Designing a nanobody against a DUF35 domain-containing protein

The target is a DUF35 domain-containing protein from Actinomycetes: MQFRVDTDGMTFIVGGIRGVMDFETKVQVLDKSSGVPLFDVDVMAVLTGERPEQLTVRVVGQPSGIEIGTRVRFRDLSARTWEMGDRHGVSFKASRVEPWTAGRSSGDGKAA

The starting nanobody, numbered sequentially along its chain, is: QVQLQESGGGLVQPGGSLRLSCAASGSTFDISIMGWYRQVPGKERELVATIINSIIRIFADSARGRFTISRGNAKNTVYLQMNNLKPEDTAVYYCWSRLDGPDSGSTWGQGTQVTVSS

Structure prediction before any mutation:
Amino acid sequence: MQFRVDTDGMTFIVGGIRGVMDFETKVQVLDKSSGVPLFDVDVMAVLTGERPEQLTVRVVGQPSGIEIGTRVRFRDLSARTWEMGDRHGVSFKASRVEPWTAGRSSGDGKAA
Amino acid sequence: QVQLQESGGGLVQPGGSLRLSCAASGSTFDISIMGWYRQVPGKERELVATIINSIIRIFADSARGRFTISRGNAKNTVYLQMNNLKPEDTAVYYCWSRLDGPDSGSTWGQGTQVTVSS
């Protein structure tokens, strides 16, 4: 199951960026539908008045204009619950990650 | 061993508010994924809201903007604040959790009835 994450009032600060690699072959994993490489972005997520927490967001394509310490915005941030045998977890993905800029909310078009 | 107990359901008029509470007992660890589903008779349970850890929140479209979900001060407690309730929100509301690690799987409470009627 996949669900949109509520990002109102949240701040995301980048702590790391890395390509997603296949465990055995060591080849970078591609998005199945687009063929573009997948990247994992580690962020510190902050909601006002709460302790920050770290999460990893998988994005399609190499992030640009961001680096460690950059405040960012995710497009279409979602969570997916998964099960595999007796294991389960939550993974996060977004269609894109971009630098946060004051006033950038004026660009609200679908799929940029 | 983990047991979920809901409270806070009841009868309310349209436009009203209710606060549901859920407490987990029987756990020796923090439960990272907790939330709320609801069920109208004859239909499948549907997601209302989920909280992951302390601050990552997920809402069904029908709940977005009207409901909020939060953790309580006590371990493994969650609240659902439901505002601007509508007759369509009438259902049995179930607290729900997913356990990480060797006890994987879904755990459900017994449910609490919410009725929105004039």

Every structure and outcome described here comes from a model's prediction, and none from an experiment.

The Asn53→Arg/Asp100→Arg mutations boost predicted affinity for the target. In the nanobody's CDR2, Asn53 hydrogen-bonds to target Glu53, whereas Arg53 forms a salt bridge with it. In CDR3, Arg100 rests against target His88 in place of the aspartate's hydrogen bond. Added positive charge plausibly suits this acidic neighborhood, though neither mutation is tested alone. The variant becomes the baseline, the best design so far, on which the next is built.

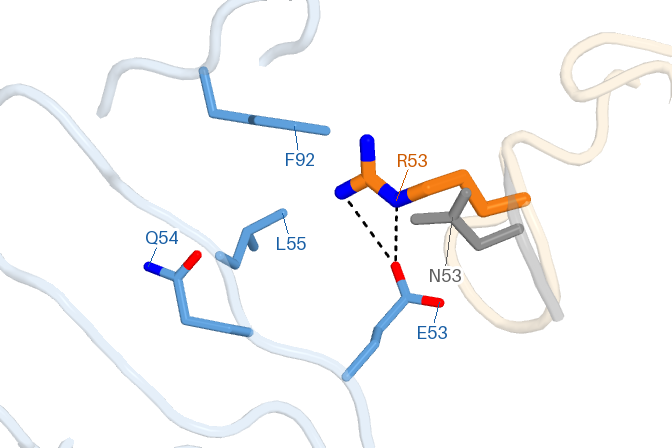
Asn53→Arg beside target Glu53, Gln54, Leu55 and Phe92, with the old side chain gray, the new one orange and target residues blue. Here and below, any dashes link polar atoms that lie close in one sampled model; the text counts only contacts that most of the models share.

Predicted binding under Ile33→Phe/Ile52→Phe/Ile55→Val/Arg57→Ser is severely impaired. In the baseline, Ile33 of CDR1 and Ile52 lie against target Val90, Ile55 sits among target Met10, Ala45 and Leu47, and Arg57 pairs its backbone with target Asp6. The variant cannot be placed reliably, so crowding near Val90 and lost packing elsewhere are only possible explanations. The baseline stands.

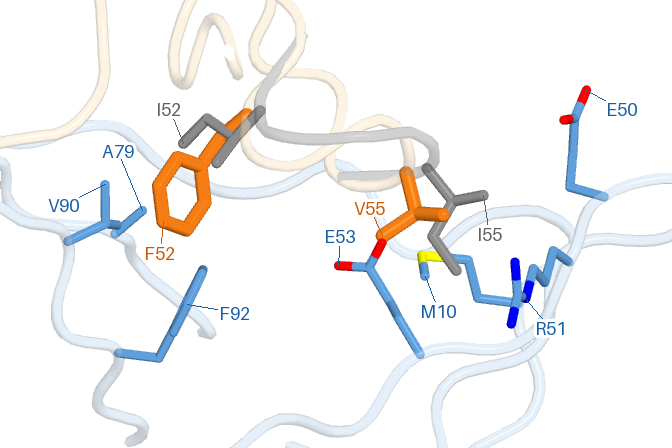
Ile55→Val and Ile52→Phe laid onto the earlier pose, near target Met10, Glu53 and Val90.

With Ile33→Asp/Ser54→Gly/Asp103→Thr in place, the target is predicted to be engaged far better than by the baseline. Asp33 gives up the contact with target Val90, Gly54 loses a hydrogen bond to target Glu53, and Thr103 gains packing against target Asp86. The nanobody shifts, breaking the Arg53 salt bridge but adding hydrogen bonds from Arg57 and Phe59 to the backbone of target Asp6 and Arg4, respectively. The new fit may matter more than any single side chain. All three mutations are carried forward.

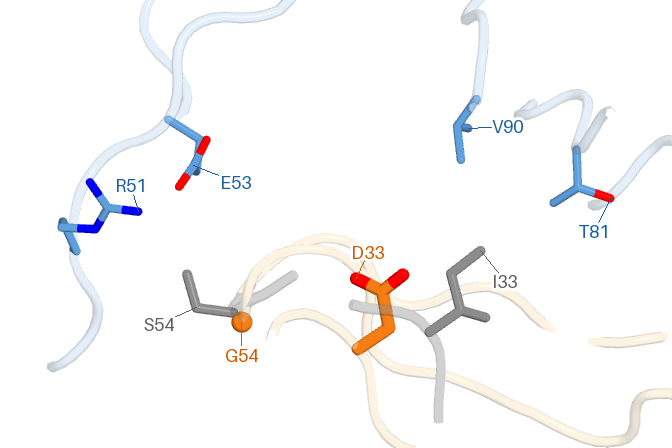
Ser54→Gly and Ile33→Asp with target Arg51, Glu53, Thr81 and Val90.

For the Arg53→Tyr/Arg98→Asn/Pro102→Tyr/Ser104→Thr variant, the computed strength of binding shrinks. Tyr53 reaches target Leu55, and Arg100 gains a salt bridge to target Glu53. However, Asn98 cannot keep the salt bridge to target Glu83, and positions 101, 102 and 104 lose their hydrogen bonds to target His88. Loosening CDR3 from this strand probably outweighs the gains, and the variant is set aside.

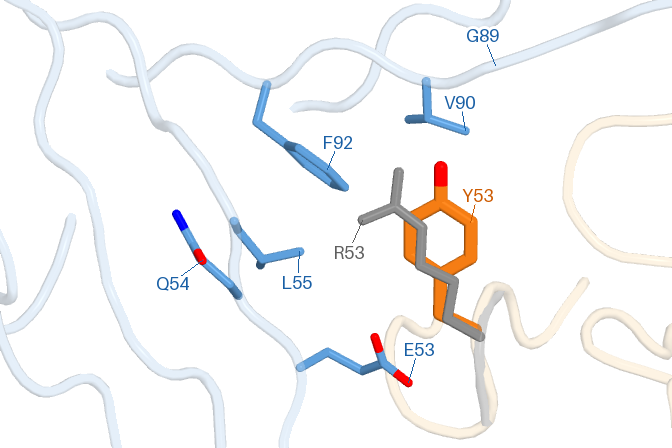
Arg53→Tyr with target Glu53, Leu55, Val90 and Phe92.

It seems from the prediction that Asp30→Gly/Ile52→Leu/Leu99→Lys/Gly105→Pro, placed in the baseline, is favorable to binding. Leu52 meets target Val90 as isoleucine did, and the other three positions make no lasting contact before or after. Arg100 gains a salt bridge to target Glu53, while Arg98 loses its own to target Glu83 and Ser104 loses a hydrogen bond. These exchanges do not clearly explain the improvement. This variant is the new baseline.

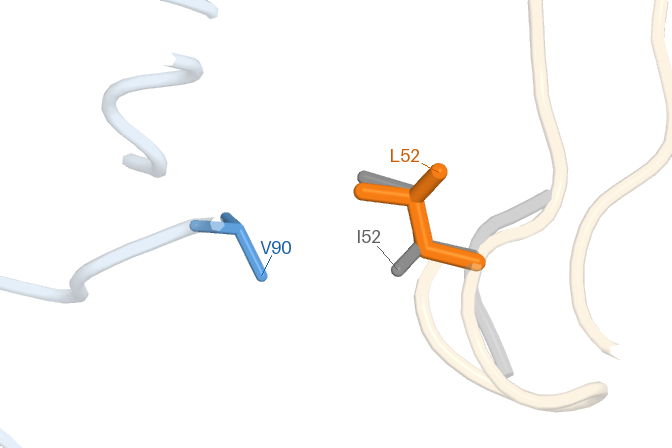
Ile52→Leu beside target Val90.

The Arg98→His/Pro102→Arg mutations greatly compromise predicted affinity. His98 still lies against target His88. Pro102, however, packs against target Arg87 and shares a backbone hydrogen bond with target His88, whereas Arg102 only grazes Arg87. Neighboring CDR3 contacts also disappear. Proline's rigidity may hold this loop in shape, and the baseline keeps it.

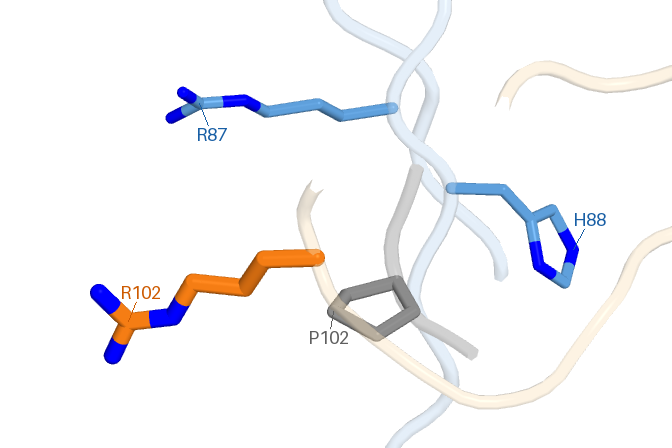
Pro102→Arg with target Arg87 and His88.

Modelled binding under Arg53→Tyr/Ile55→Arg/Ile56→Leu/Ile58→Val is sharply impaired, and no dependable pose emerges. In the baseline, Ile56 contacts target Val5, Leu55 and Phe92, and Ile58 contacts target Phe3 and Val5. Reshaping both while putting a charge into the partly hydrophobic site of Ile55 could disrupt the CDR2 packing. None of these mutations is kept.

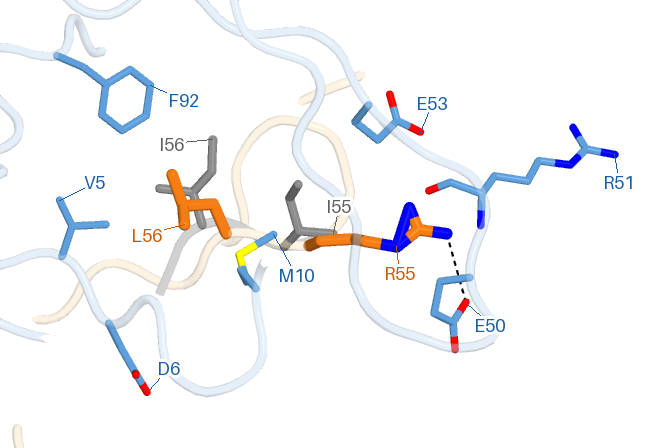
Ile55→Arg and Ile56→Leu with target Val5, Met10, Glu53 and Phe92.

With Arg57→Lys/Arg98→Asn in place, the target is expected to be engaged far worse than by the baseline. Lys57 retains the backbone pairing with target Asp6 but loses the salt bridge to it, hydrogen bonds to the backbone of target Asp6 and Asp8, and packing on target Leu47. Asn98 still touches target His88, although other CDR3 packing fades. Charge alone apparently cannot replace arginine's broad, hydrogen-bonding guanidinium group. The baseline is unchanged.

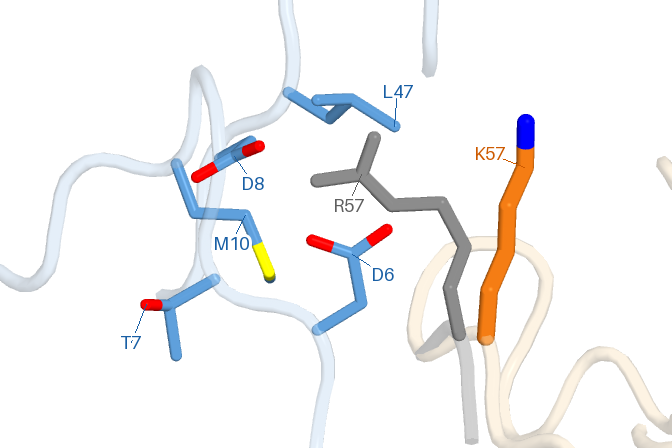
Arg57→Lys with target Asp6, Thr7, Asp8 and Leu47.

For the Ile58→Thr/Gly101→Ala variant, the predicted strength of binding falls. Ala101 preserves the backbone hydrogen bond to target His88, but the smaller, polar Thr58 only brushes target Phe3 and Val5. Weaker hydrophobic packing is a likely cause, and the variant is dropped.

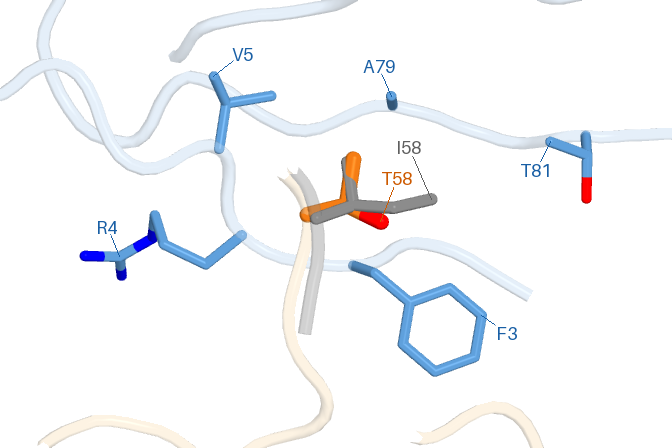
Ile58→Thr with target Phe3, Arg4, Val5 and Ala79.

The model suggests that Arg57→Ile/Phe59→Met is strongly unfavorable to binding. Ile57 keeps its backbone pairing and packing with target Asp6 but has no polar side chain to bond with that acidic loop. Met59 loses the ring's contact with target Asp6. The result again points to a need for Arg57, and the baseline remains.

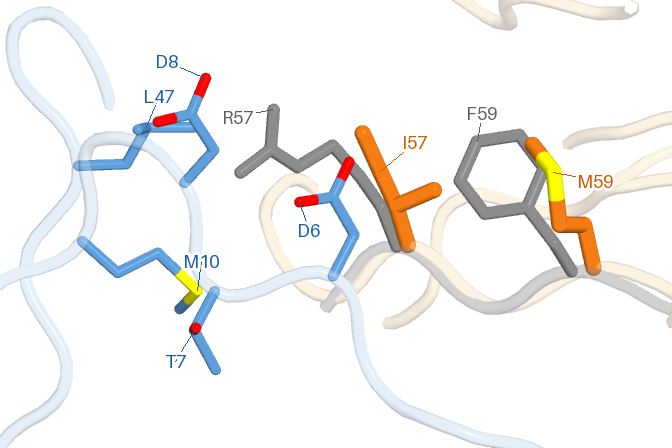
Arg57→Ile and Phe59→Met with target Asp6, Asp8 and Leu47.

The Gly101→Arg/Ser104→Leu mutations compromise computed affinity. Arg101 maintains the backbone hydrogen bond to target His88, but Leu104 loses the one Ser104 makes, and Thr103 slips from target Asp86. Bulkier residues may hinder the loop's close approach, and neither is adopted.

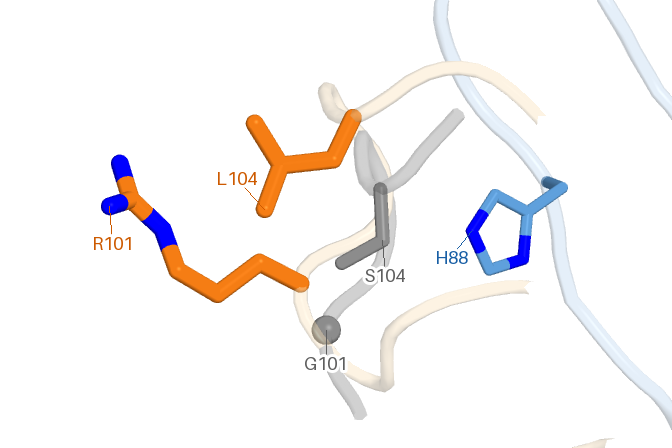
Ser104→Leu and Gly101→Arg beside target His88.

Predicted binding under Ile55→Thr/Gly101→Asp is heavily impaired. Thr55 gains a hydrogen bond to the backbone of target Arg51, but of the isoleucine's broad packing only the contact with target Leu47 survives. Asp101 still bonds to target His88, while Pro102 and Thr103 lose their packing. The new polar contact seems poor compensation, and the variant is discarded.

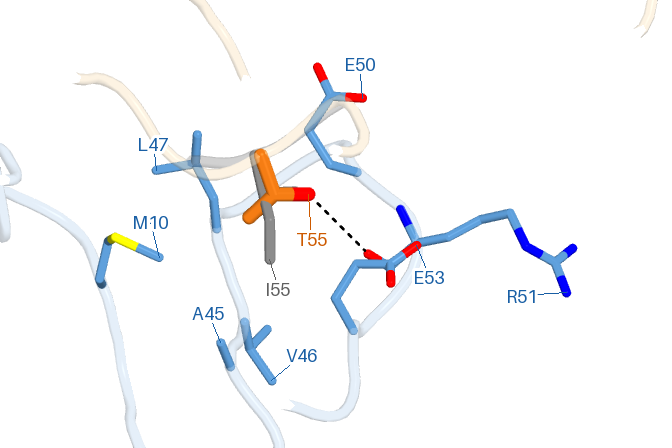
Ile55→Thr with target Met10, Ala45, Leu47 and Arg51.

With Ile56→Trp/Ile58→Ser in place, modelled engagement of the target is far worse than in the baseline, and the pose is uncertain. Tryptophan may be too large for the site at target Val5, Leu55 and Phe92, while serine offers little nonpolar surface to target Phe3. Both isoleucines stay.

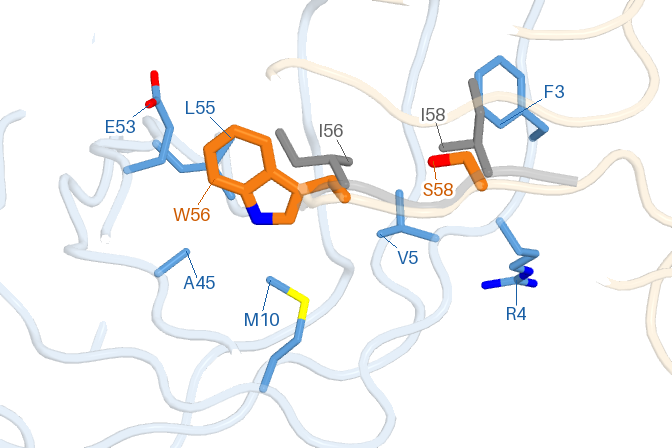
Ile56→Trp and Ile58→Ser with target Phe3, Val5, Met10 and Leu55.

For the Gly30→Asp/Arg53→Asn/Lys99→Gly/Ser106→Pro variant, the expected strength of binding declines. Asn53 still packs against target Glu53, the other mutated positions have no stable contact, and Arg98 even regains its salt bridge to target Glu83. The contacts leave the loss unexplained, although reduced positive charge could contribute. The baseline holds.

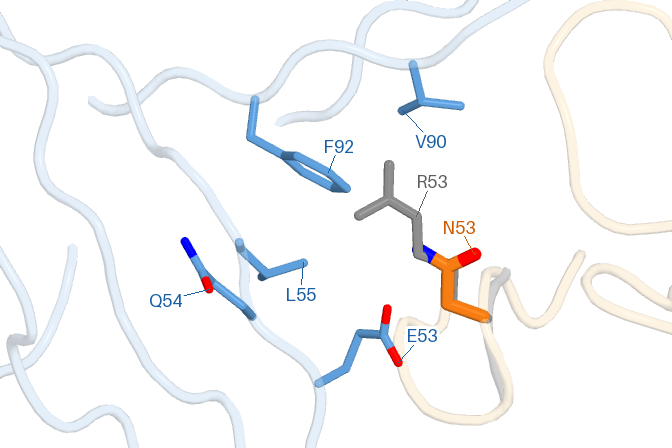
Arg53→Asn with target Glu53, Gln54, Leu55 and Phe92.

It appears from the model that Gly54→Tyr/Arg98→Tyr/Arg100→Lys/Pro102→Leu is highly unfavorable to binding. Tyr54 scarcely reaches the target, and Tyr98 keeps the contact with target His88. Lys100 fails to reproduce the salt bridge to target Glu53, while Leu102 and Gly101 lose their hydrogen bonds to target His88. CDR3 probably loses much of its hold, and the variant is not retained.

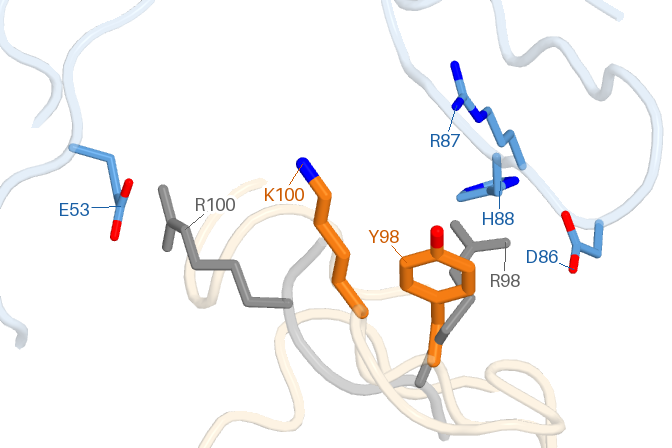
Arg98→Tyr and Arg100→Lys with target Glu53, Asp86, Arg87 and His88.

The Gly54→Asp/Arg100→Leu/Ser104→Met mutations reduce predicted affinity. Asp54 brings a negative charge close to target Glu53 just as Leu100 removes the salt bridge to it. Met104 preserves the backbone hydrogen bond to target His88, so electrostatics offers the simpler explanation. The baseline is kept.

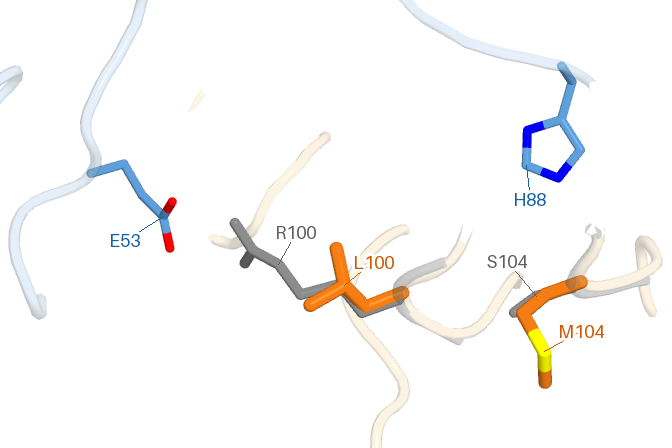
Ser104→Met and Arg100→Leu with target Glu53 and His88.

Computed binding under Ile55→Phe/Ile56→Phe/Ile58→Leu is greatly impaired. Both rings pack extensively, but Phe56 and Leu58 no longer touch target Val5. Arg57 also loses a hydrogen bond to the backbone of target Asp6 and its contact with target Leu47. Shape seems to matter here as well as hydrophobicity, and the isoleucines remain.

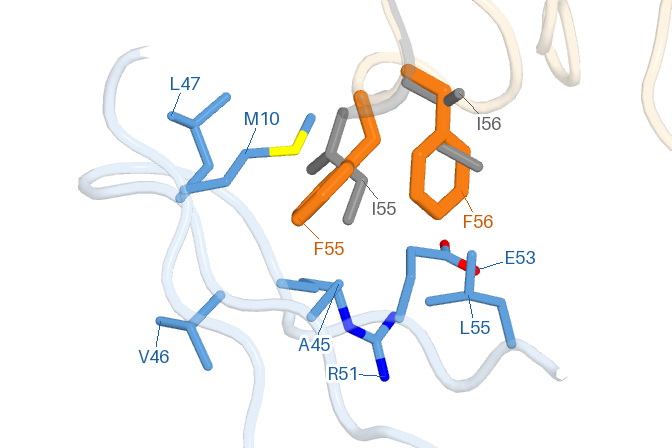
Ile55→Phe and Ile56→Phe with target Met10, Ala45, Leu47 and Leu55.

With Arg98→Asp/Gly101→Leu/Pro102→Ile in place, the target is predicted to be engaged much more weakly than by the baseline. Asp98 and Ile102 lose contact, and Leu101 and Ser104 no longer hydrogen-bond to target His88. The Arg100 salt bridge also breaks, suggesting that CDR3 disengages as a unit. These mutations are not carried forward.

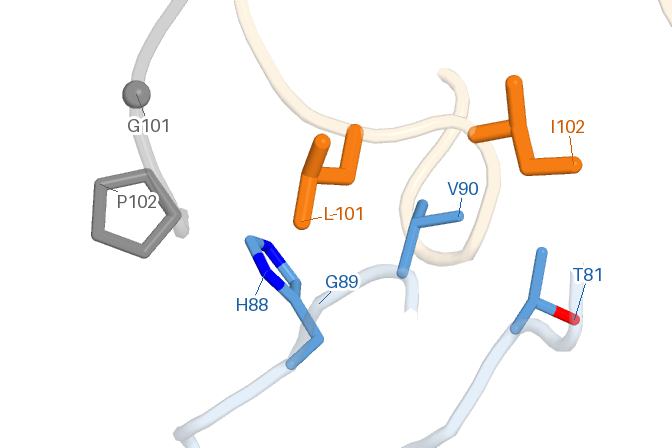
Pro102→Ile and Gly101→Leu near target Thr81, His88 and Val90, with the old binder laid onto the new pose.

The best design is therefore the baseline completed by Asp30→Gly/Ile52→Leu/Leu99→Lys/Gly105→Pro. It has a confidently modelled interface and is predicted to bind far better than the starting nanobody. Its sequence is: QVQLQESGGGLVQPGGSLRLSCAASGSTFGISDMGWYRQVPGKERELVATILRGIIRIFADSARGRFTISRGNAKNTVYLQMNNLKPEDTAVYYCWSRKRGPTSPSTWGQGTQVTVSS

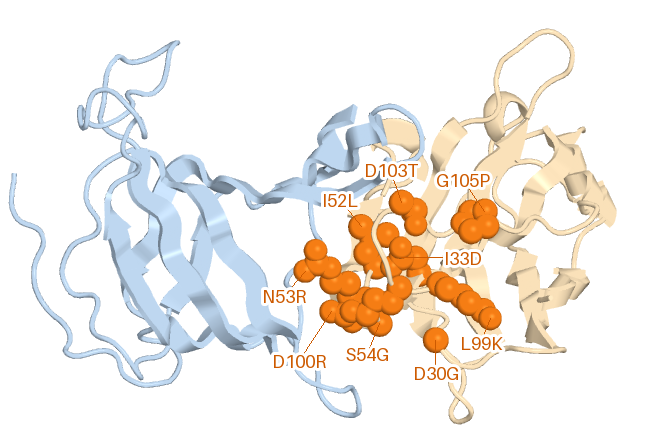
The final complex, with the target pale blue, the nanobody pale orange and side chains that differ from the start shown as orange spheres.

Because every variant combines mutations, the preferences at single positions are inferences. The predictions favor a hydrophobic CDR2 of closely matched shape: Ile55 against target Met10, Ala45 and Leu47, Ile56 against target Val5, Leu55 and Phe92, Ile58 against target Phe3 and Val5, and Leu52 against target Val90. Arg57 supplies the charge and hydrogen bonds for the target's Asp6–Asp8 loop, with Phe59 packed alongside. Near target Glu53, the favored arrangement is Arg53 and Arg100, with glycine at nanobody position 54.

In CDR3, the predictions favor Gly101, Pro102 and Ser104, which hydrogen-bond to target His88 through the backbone, supported by Arg98 against His88 and Thr103 against target Asp86 and Arg87. The changes to avoid are polar or aromatic replacements for the isoleucines at 55, 56 and 58, lysine in place of Arg57 or Arg100, negative charge beside target Glu53, and replacement of Gly101 or Pro102.